# Swap by swap: a nanobody against a Helicobacter HP0495 family protein

The target was an HP0495 family protein from Helicobacter.

Target sequence: MRHIEGKPNIIYPCKWEFRIIGESQERLTTIIQELVQKPYNLIIKNHSSKGRFISMHLDVEVIDETERNSIYSALSSHPEVKMVL

Starting nanobody, numbered sequentially along the chain: QVKLEESGGGLVQAGGSLRLSCAASGSTSSIGFMGWFRQAPGKEREFVADITFINGRKYYADSVKGRFTIYRDNYKNTVYLQMNSLKPEDTAVYYCNALDPDTMQEYWGQGTQVTVSS

Predicted complex (target, then binder):
């Protein structure tokens, strides 16, 4: 799910979807396993049209905005993670 | 559809500078990053630099760190590559690249030649 324009009223806990893009499925899977210390579902979506990138969806329950932002920051700061949406 | 147009290439003496531009036109609202690759004759295309639009994060190949700077014009879908302290080994065709993360469509420009003479 893309960043939401504005600041919606989100009721926690809730299931949150992070869209993660990088260049290696194996590396992204390992990075997510290392950074997310709670149960999650990981869905491999697709490769980019020229094959350089892979998109994965990370579904995880977040208990509040602090946890959501913490997961976002950890993933988006990793040098092998191209984008988190 | 997105079209990428590179400009700013040319012939320059070693130690000199060039600024490349890549302008994106068309359905550009969901482009998530833009960047540069280069290809010298007889070599594989290699990564040079990119910038991620959502957070402004920049990455550089080791061979260009400290000499090249990528930056975005926030009011235009244009990305620049400032190339300083150019060396003959920087001679290549430079290609602009972009990704739309919503569709996962990659786009490439036609390339612009950079030639660095000794």
């Amino acid at each position: 799910m893309r960043h939401i324009e504005g600041k919606p009223n989100i009721i926690y806990p809730c299931k949150w979807e992070f869209r993660i893009i990088g260049e290696s499925q194996e590396r992204l899977t390992t990075i997510i396993q290392e950074l997310v210390q709670k149960p999650y579902n990981l869905i491999i979506k697709n490769h980019s049209s020229k094959g350089r990138f892979i998109s994965m969806h990370l579904d995880v329950e977040v208990i509040d905005e602090t946890e959501r932002n913490s997961i976002y920051s950890a993933l988006s700061s990793h040098p092998e993670v191209k984008m988190v949406l | 559809q997105v079209k990428l147009e590179e400009s700013g290439g040319g012939l320059v003496q070693a130690g000199g500078s060039l600024r490349l531009s890549c302008a994106a036109s068309g359905s550009t609202s969901s482009i998530g990053f833009m960047g540069w690759f280069r290809q010298a004759p007889g070599k594989e295309r290699e990564f040079v630099a990119d910038i991620t639009f959502i957070n402004g994060r920049k990455y550089y190949a080791d061979s260009v760190k400290g000499r090249f700077t990528i930056y975005r014009d926030n009011y235009k879908n244009t990305v620049y590559l400032q190339m300083n302290s150019l060396k003959p080994e920087d001679t290549a065709v430079y290609y602009c690249n972009a990704l739309d993360p919503d569709t996962m469509q990659e786009y490439w420009g036609q390339g612009t030649q950079v030639t660095v003479s000794s």

None of these binders was made or tested; all structures and binding effects are predictions.

## 1. R57W

We begin in the binder's CDR2, where R57W scored far below the starting design, our first reference. The arginine had hydrogen-bonded to the backbone of target S76 and V81. With tryptophan, the binder could not be placed reliably, perhaps because the rigid ring did not fit.

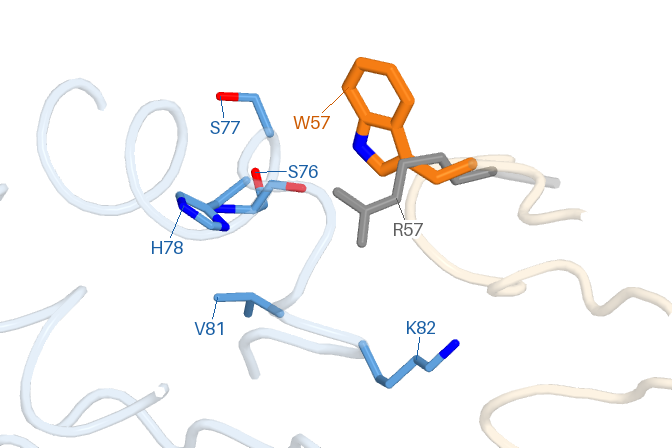
R57W near target S76 and V81, with the old side chain gray, the new one orange and target residues blue. These views use one predicted model apiece and draw its polar contacts as dashes; the description keeps to bonds found in a majority of the models.

## 2. P101L

In CDR3, P101L left predicted affinity about level, and the reference stayed. Leucine kept proline's backbone hydrogen bond to target R19 and its contacts with M83 and L85, although binder D102 lost its salt bridge to R19.

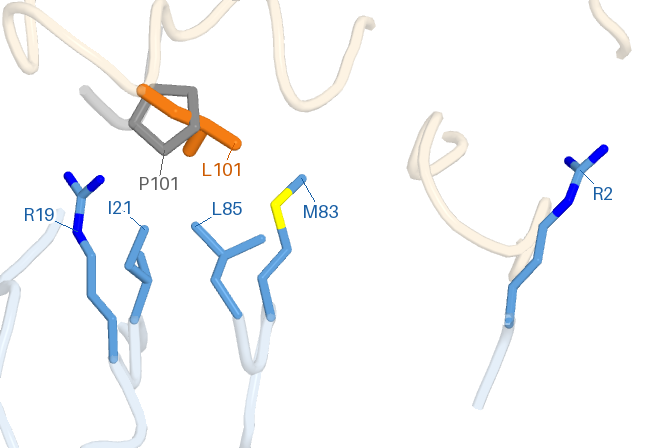
P101L beside target R19, M83 and L85.

## 3. L99V

With L99V, also in CDR3, the modelled interaction got weaker, so leucine remained. It had reached both target I21 and F53, whereas valine met only F53. The shorter side chain probably covered too little of this hydrophobic patch.

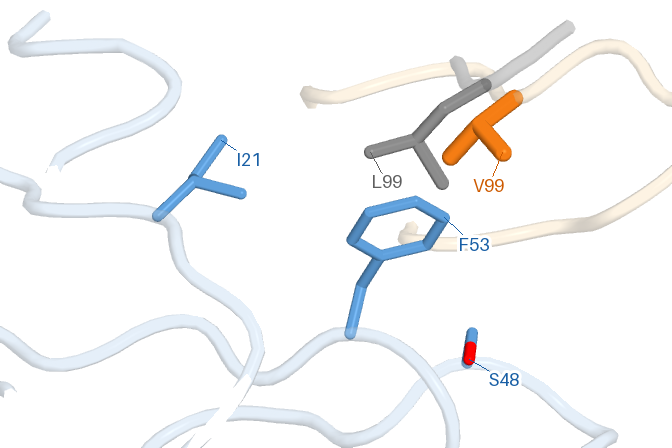
L99V with target I21, S48 and F53.

## 4. N97F

At the base of CDR3, N97F roughly tied with the reference and was not kept. A hydrogen bond to target R52 gave way to ring contact with F53, apparently an even trade.

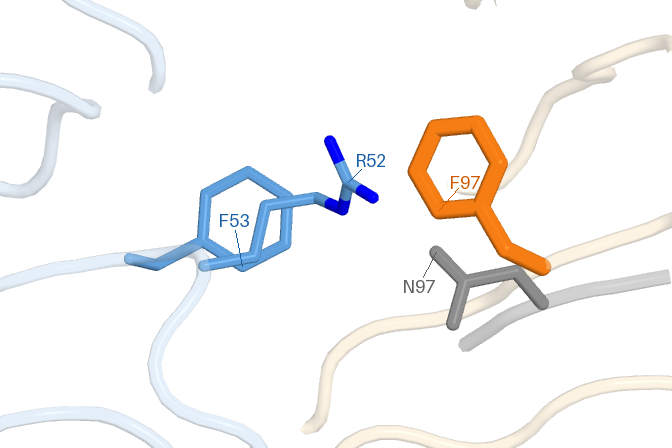
N97F next to target R52 and F53.

## 5. M104A

Further along CDR3, M104A made the modelled interface deteriorate sharply. Methionine had nestled among target I21, S48, F53, I54 and S55, its backbone bonded to that of S49. Alanine left no convincing binding arrangement, suggesting that the long side chain was an anchor.

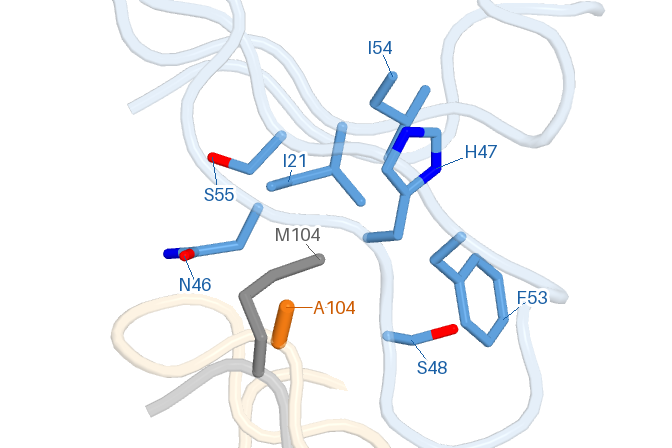
M104A among target I21, S48, F53, I54 and S55.

## 6. R57L

Back in CDR2, R57L came out about even in the prediction, and arginine stayed. Leucine gave up the hydrogen bonds to target S76 and V81 and only grazed S76. Those bonds therefore looked dispensable, which points to shape or bulk as tryptophan's problem.

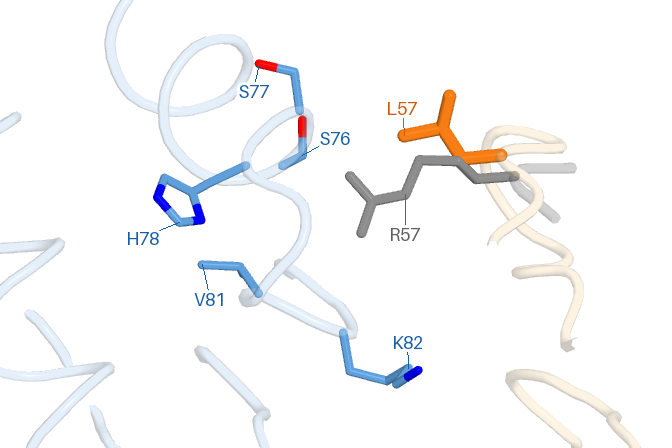
R57L near target S76, S77 and V81.

## 7. T52V

The CDR2 swap T52V increased predicted affinity and became the reference. Both side chains only brushed target K82 and M83, but binder F33 gained contact with M83, while binder D50 and N97 lost their bonds to target R52. Replacing a hydroxyl with a methyl may suit the nearby methionine, though the contacts offered no clear explanation.

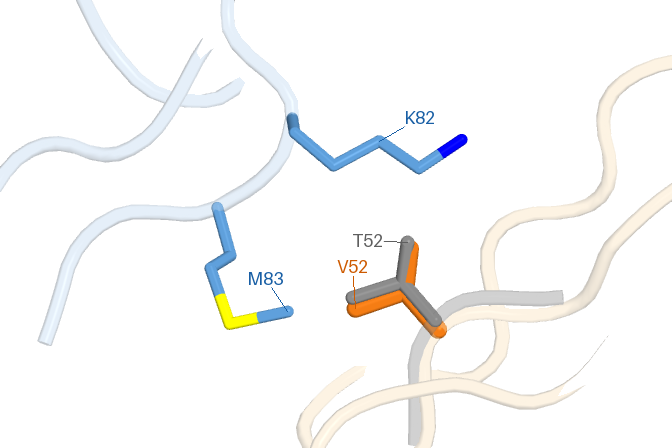
T52V beside target K82 and M83.

## 8. Q105T

Q105T, in CDR3, made little difference to the prediction and was set aside. Glutamine and threonine alike just skimmed target S49.

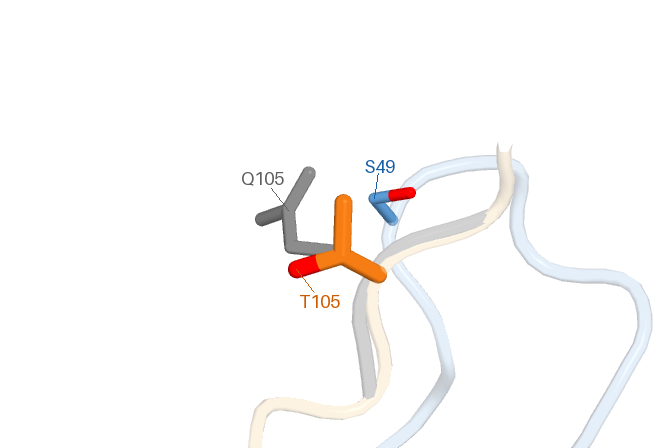
Q105T next to target S49.

## 9. D50G

D50G, in CDR2, came out far behind in the prediction. Aspartate had formed a salt bridge with target K82, and with glycine the binder's placement became uncertain. The missing charge is a likely cause, although glycine may also have loosened the backbone.

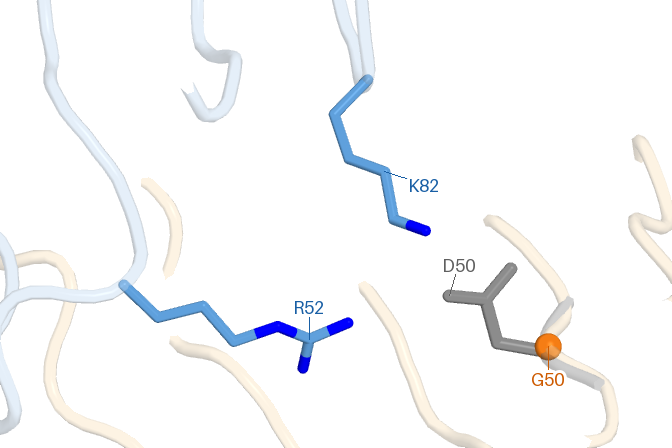
D50G laid onto the earlier design's pose, with target R52 and K82.

## 10. L99F

Returning to CDR3, L99F scored about the same as the reference, which stood. Leucine had by now been touching only target F53, and the ring added I21 and S48. Binder F33 lost contact with target M83, however, possibly offsetting the gain.

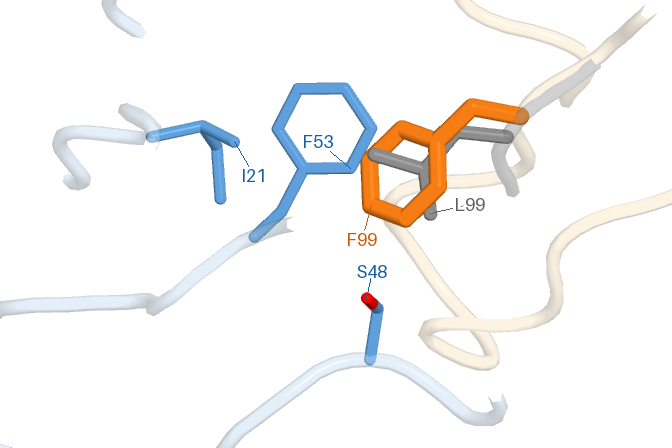
L99F with target I21, S48 and F53.

## 11. L99R

At the same position, L99R decreased predicted affinity steeply. Leucine had rested against target F53, while arginine yielded no trustworthy model of the complex. Burying a charge on this hydrophobic patch was probably costly.

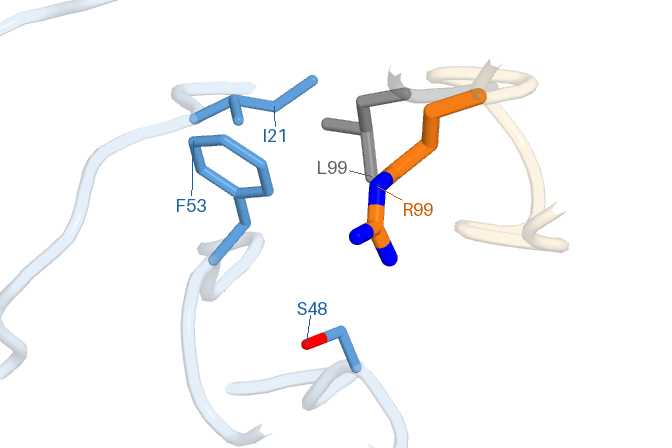
L99R near target I21, S48 and F53.

## 12. F33L

Over in CDR1, F33L improved the modelled interface and gave us a new reference. Leucine kept the ring's contacts with target F53 and M83 but let go of K82. Binder D50 regained its salt bridge to target R52, despite nearing the like charge of E23, and binder Y59 bonded to the backbone of target P79. The smaller side chain may have let these neighbours settle.

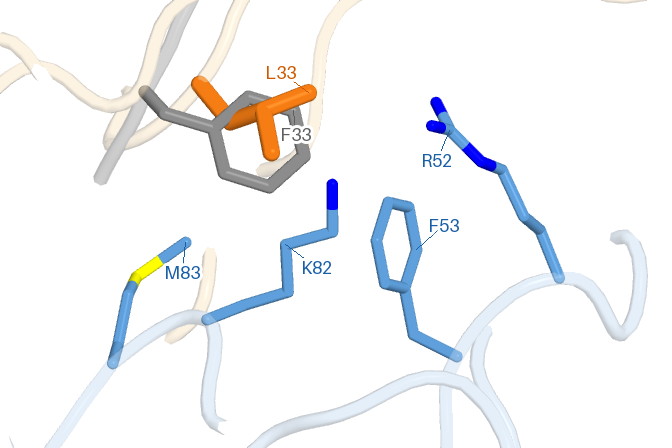
F33L among target R52, F53, K82 and M83.

## 13. L33F and D102L

Pairing L33F in CDR1 with D102L in CDR3 made the modelled interaction much weaker. The restored ring met target R52 and F53 rather than F53 and M83. Binder L102 could not form aspartate's salt bridge and hardly reached target R19 or L85. Undoing the previous swap presumably cost something, but D102L was never tried alone.

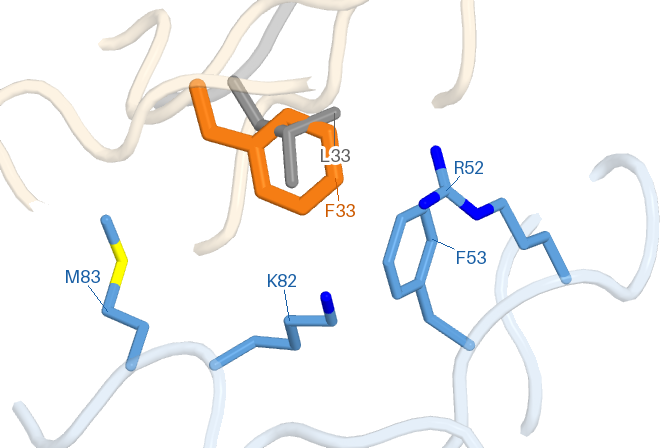
L33F beside target R52, F53 and M83.

## 14. L33G

The CDR1 variant L33G scored far below the reference, so leucine stayed. Glycine lost target F53 and kept only a faint contact with M83. This position seemed to need a hydrophobic side chain of moderate size.

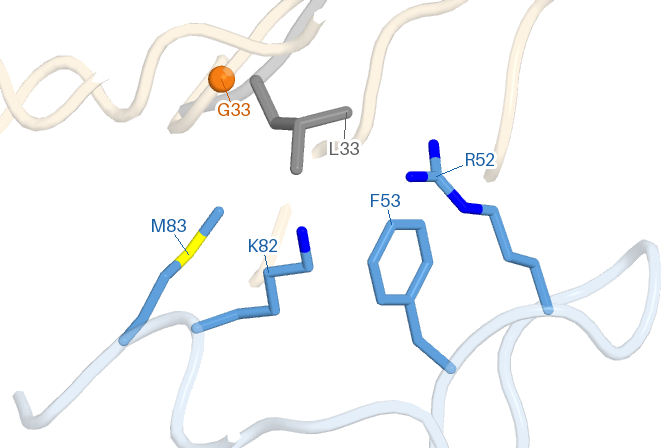
L33G with target F53 and M83.

## 15. Q105E

Predicted affinity hardly moved with Q105E in CDR3, and glutamine remained. Either residue hydrogen-bonded to target S49. Taken with the threonine variant, this suggested a tolerant position.

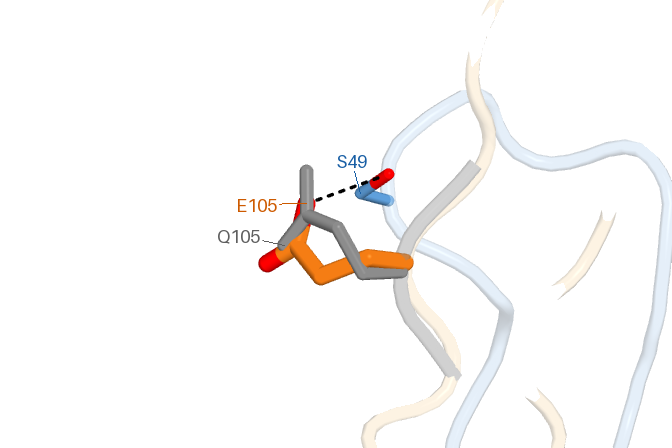
Q105E beside target S49.

## 16. P101V

P101V, in CDR3, came out ahead in the prediction and was carried forward. Valine kept proline's contacts with target M83 and L85, adding I21 and a backbone hydrogen bond to R19. The salt bridge from binder D102 to R19 disappeared. Valine's compact branch may fit this hydrophobic surface better than leucine did, though the reference had changed in between.

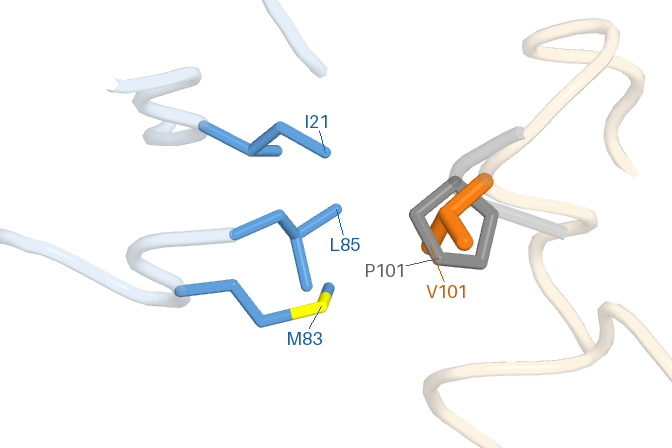
P101V against target I21, M83 and L85.

## 17. N97S and L99F

When N97S and L99F entered CDR3 together, the modelled interaction got stronger, and both joined the reference. Asparagine had only grazed target R52, and serine made no lasting contact. Where leucine had met just target F53, phenylalanine also reached I21, S48 and M83. Since L99F alone had been neutral earlier, serine or the intervening swaps may have made room for the ring, but neither swap can take sole credit.

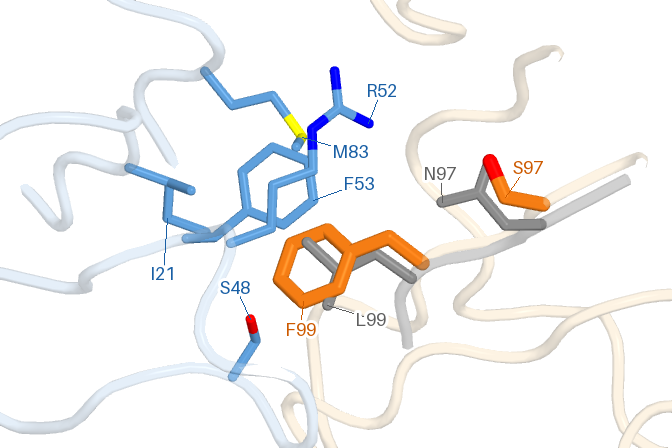
N97S and L99F with target I21, S48, R52, F53 and M83.

## 18. I54L

In the binder's CDR2, I54L left the modelled interface about as good as before and was not adopted. Isoleucine had lightly touched target Y72, M83 and V84, and leucine sat just as loosely by Y72, V84 and L85.

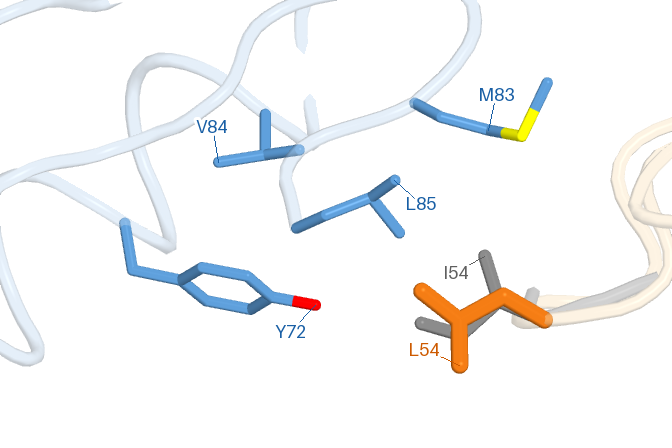
I54L near target Y72, M83, V84 and L85.

## 19. Y59E and F99W

With Y59E in CDR2 and F99W in CDR3, predicted affinity decreased greatly, and neither was kept. Glutamate turned tyrosine's contact with target K82 into a salt bridge but lost the hydrogen bond to P79. Tryptophan held target F53 and gained R52, giving up I21, S48 and M83, while binder D50 lost its salt bridge to R52. An oversized ring, the missing tyrosine or both could have been responsible.

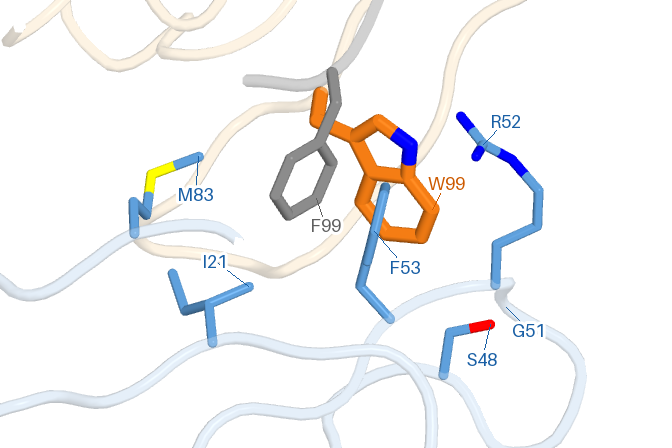
F99W among target I21, S48, R52, F53 and M83.

## The resulting design

The best design was variant 17, which carried F33L, T52V, N97S, L99F and P101V. It scored far above the start, with a confidently predicted interface.

Final sequence: QVKLEESGGGLVQAGGSLRLSCAASGSTSSIGLMGWFRQAPGKEREFVADIVFINGRKYYADSVKGRFTIYRDNYKNTVYLQMNSLKPEDTAVYYCSAFDVDTMQEYWGQGTQVTVSS

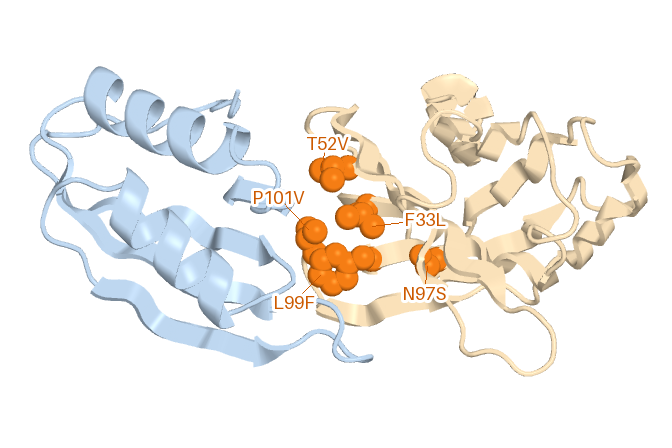
The whole final complex, with the target pale blue, the binder pale orange and side chains that differ from the start as orange spheres.

## What this target wants

So what should we take away? The predictions favored well-sized hydrophobic side chains over target I21, F53, M83 and L85. On the binder, that meant leucine at 33, valine at 52 and 101, and phenylalanine at 99 in company with serine at 97. They also favored keeping the long binder M104, which ended up against target N46, S48 and S55.

Around that core, the preferred design had binder D50 bridging target R52 and K82, and framework F37 and F47 leaning on R52. Binder R57 and Y59 bonded to the target backbone from S77 to P79. Binder E106, never varied, bonded along the target loop from S48 to R52. Binder positions 54 and 105 were indifferent to the swaps tried.

The predictions argued against stripping the side chain from binder 33, 50 or 104, placing tryptophan at 57, or putting a short valine or a charged arginine at 99. They also disfavored L33F with D102L, and Y59E with F99W. Overall, they favored a hydrophobic core filled without crowding, with an acidic side chain facing the target's basic residues.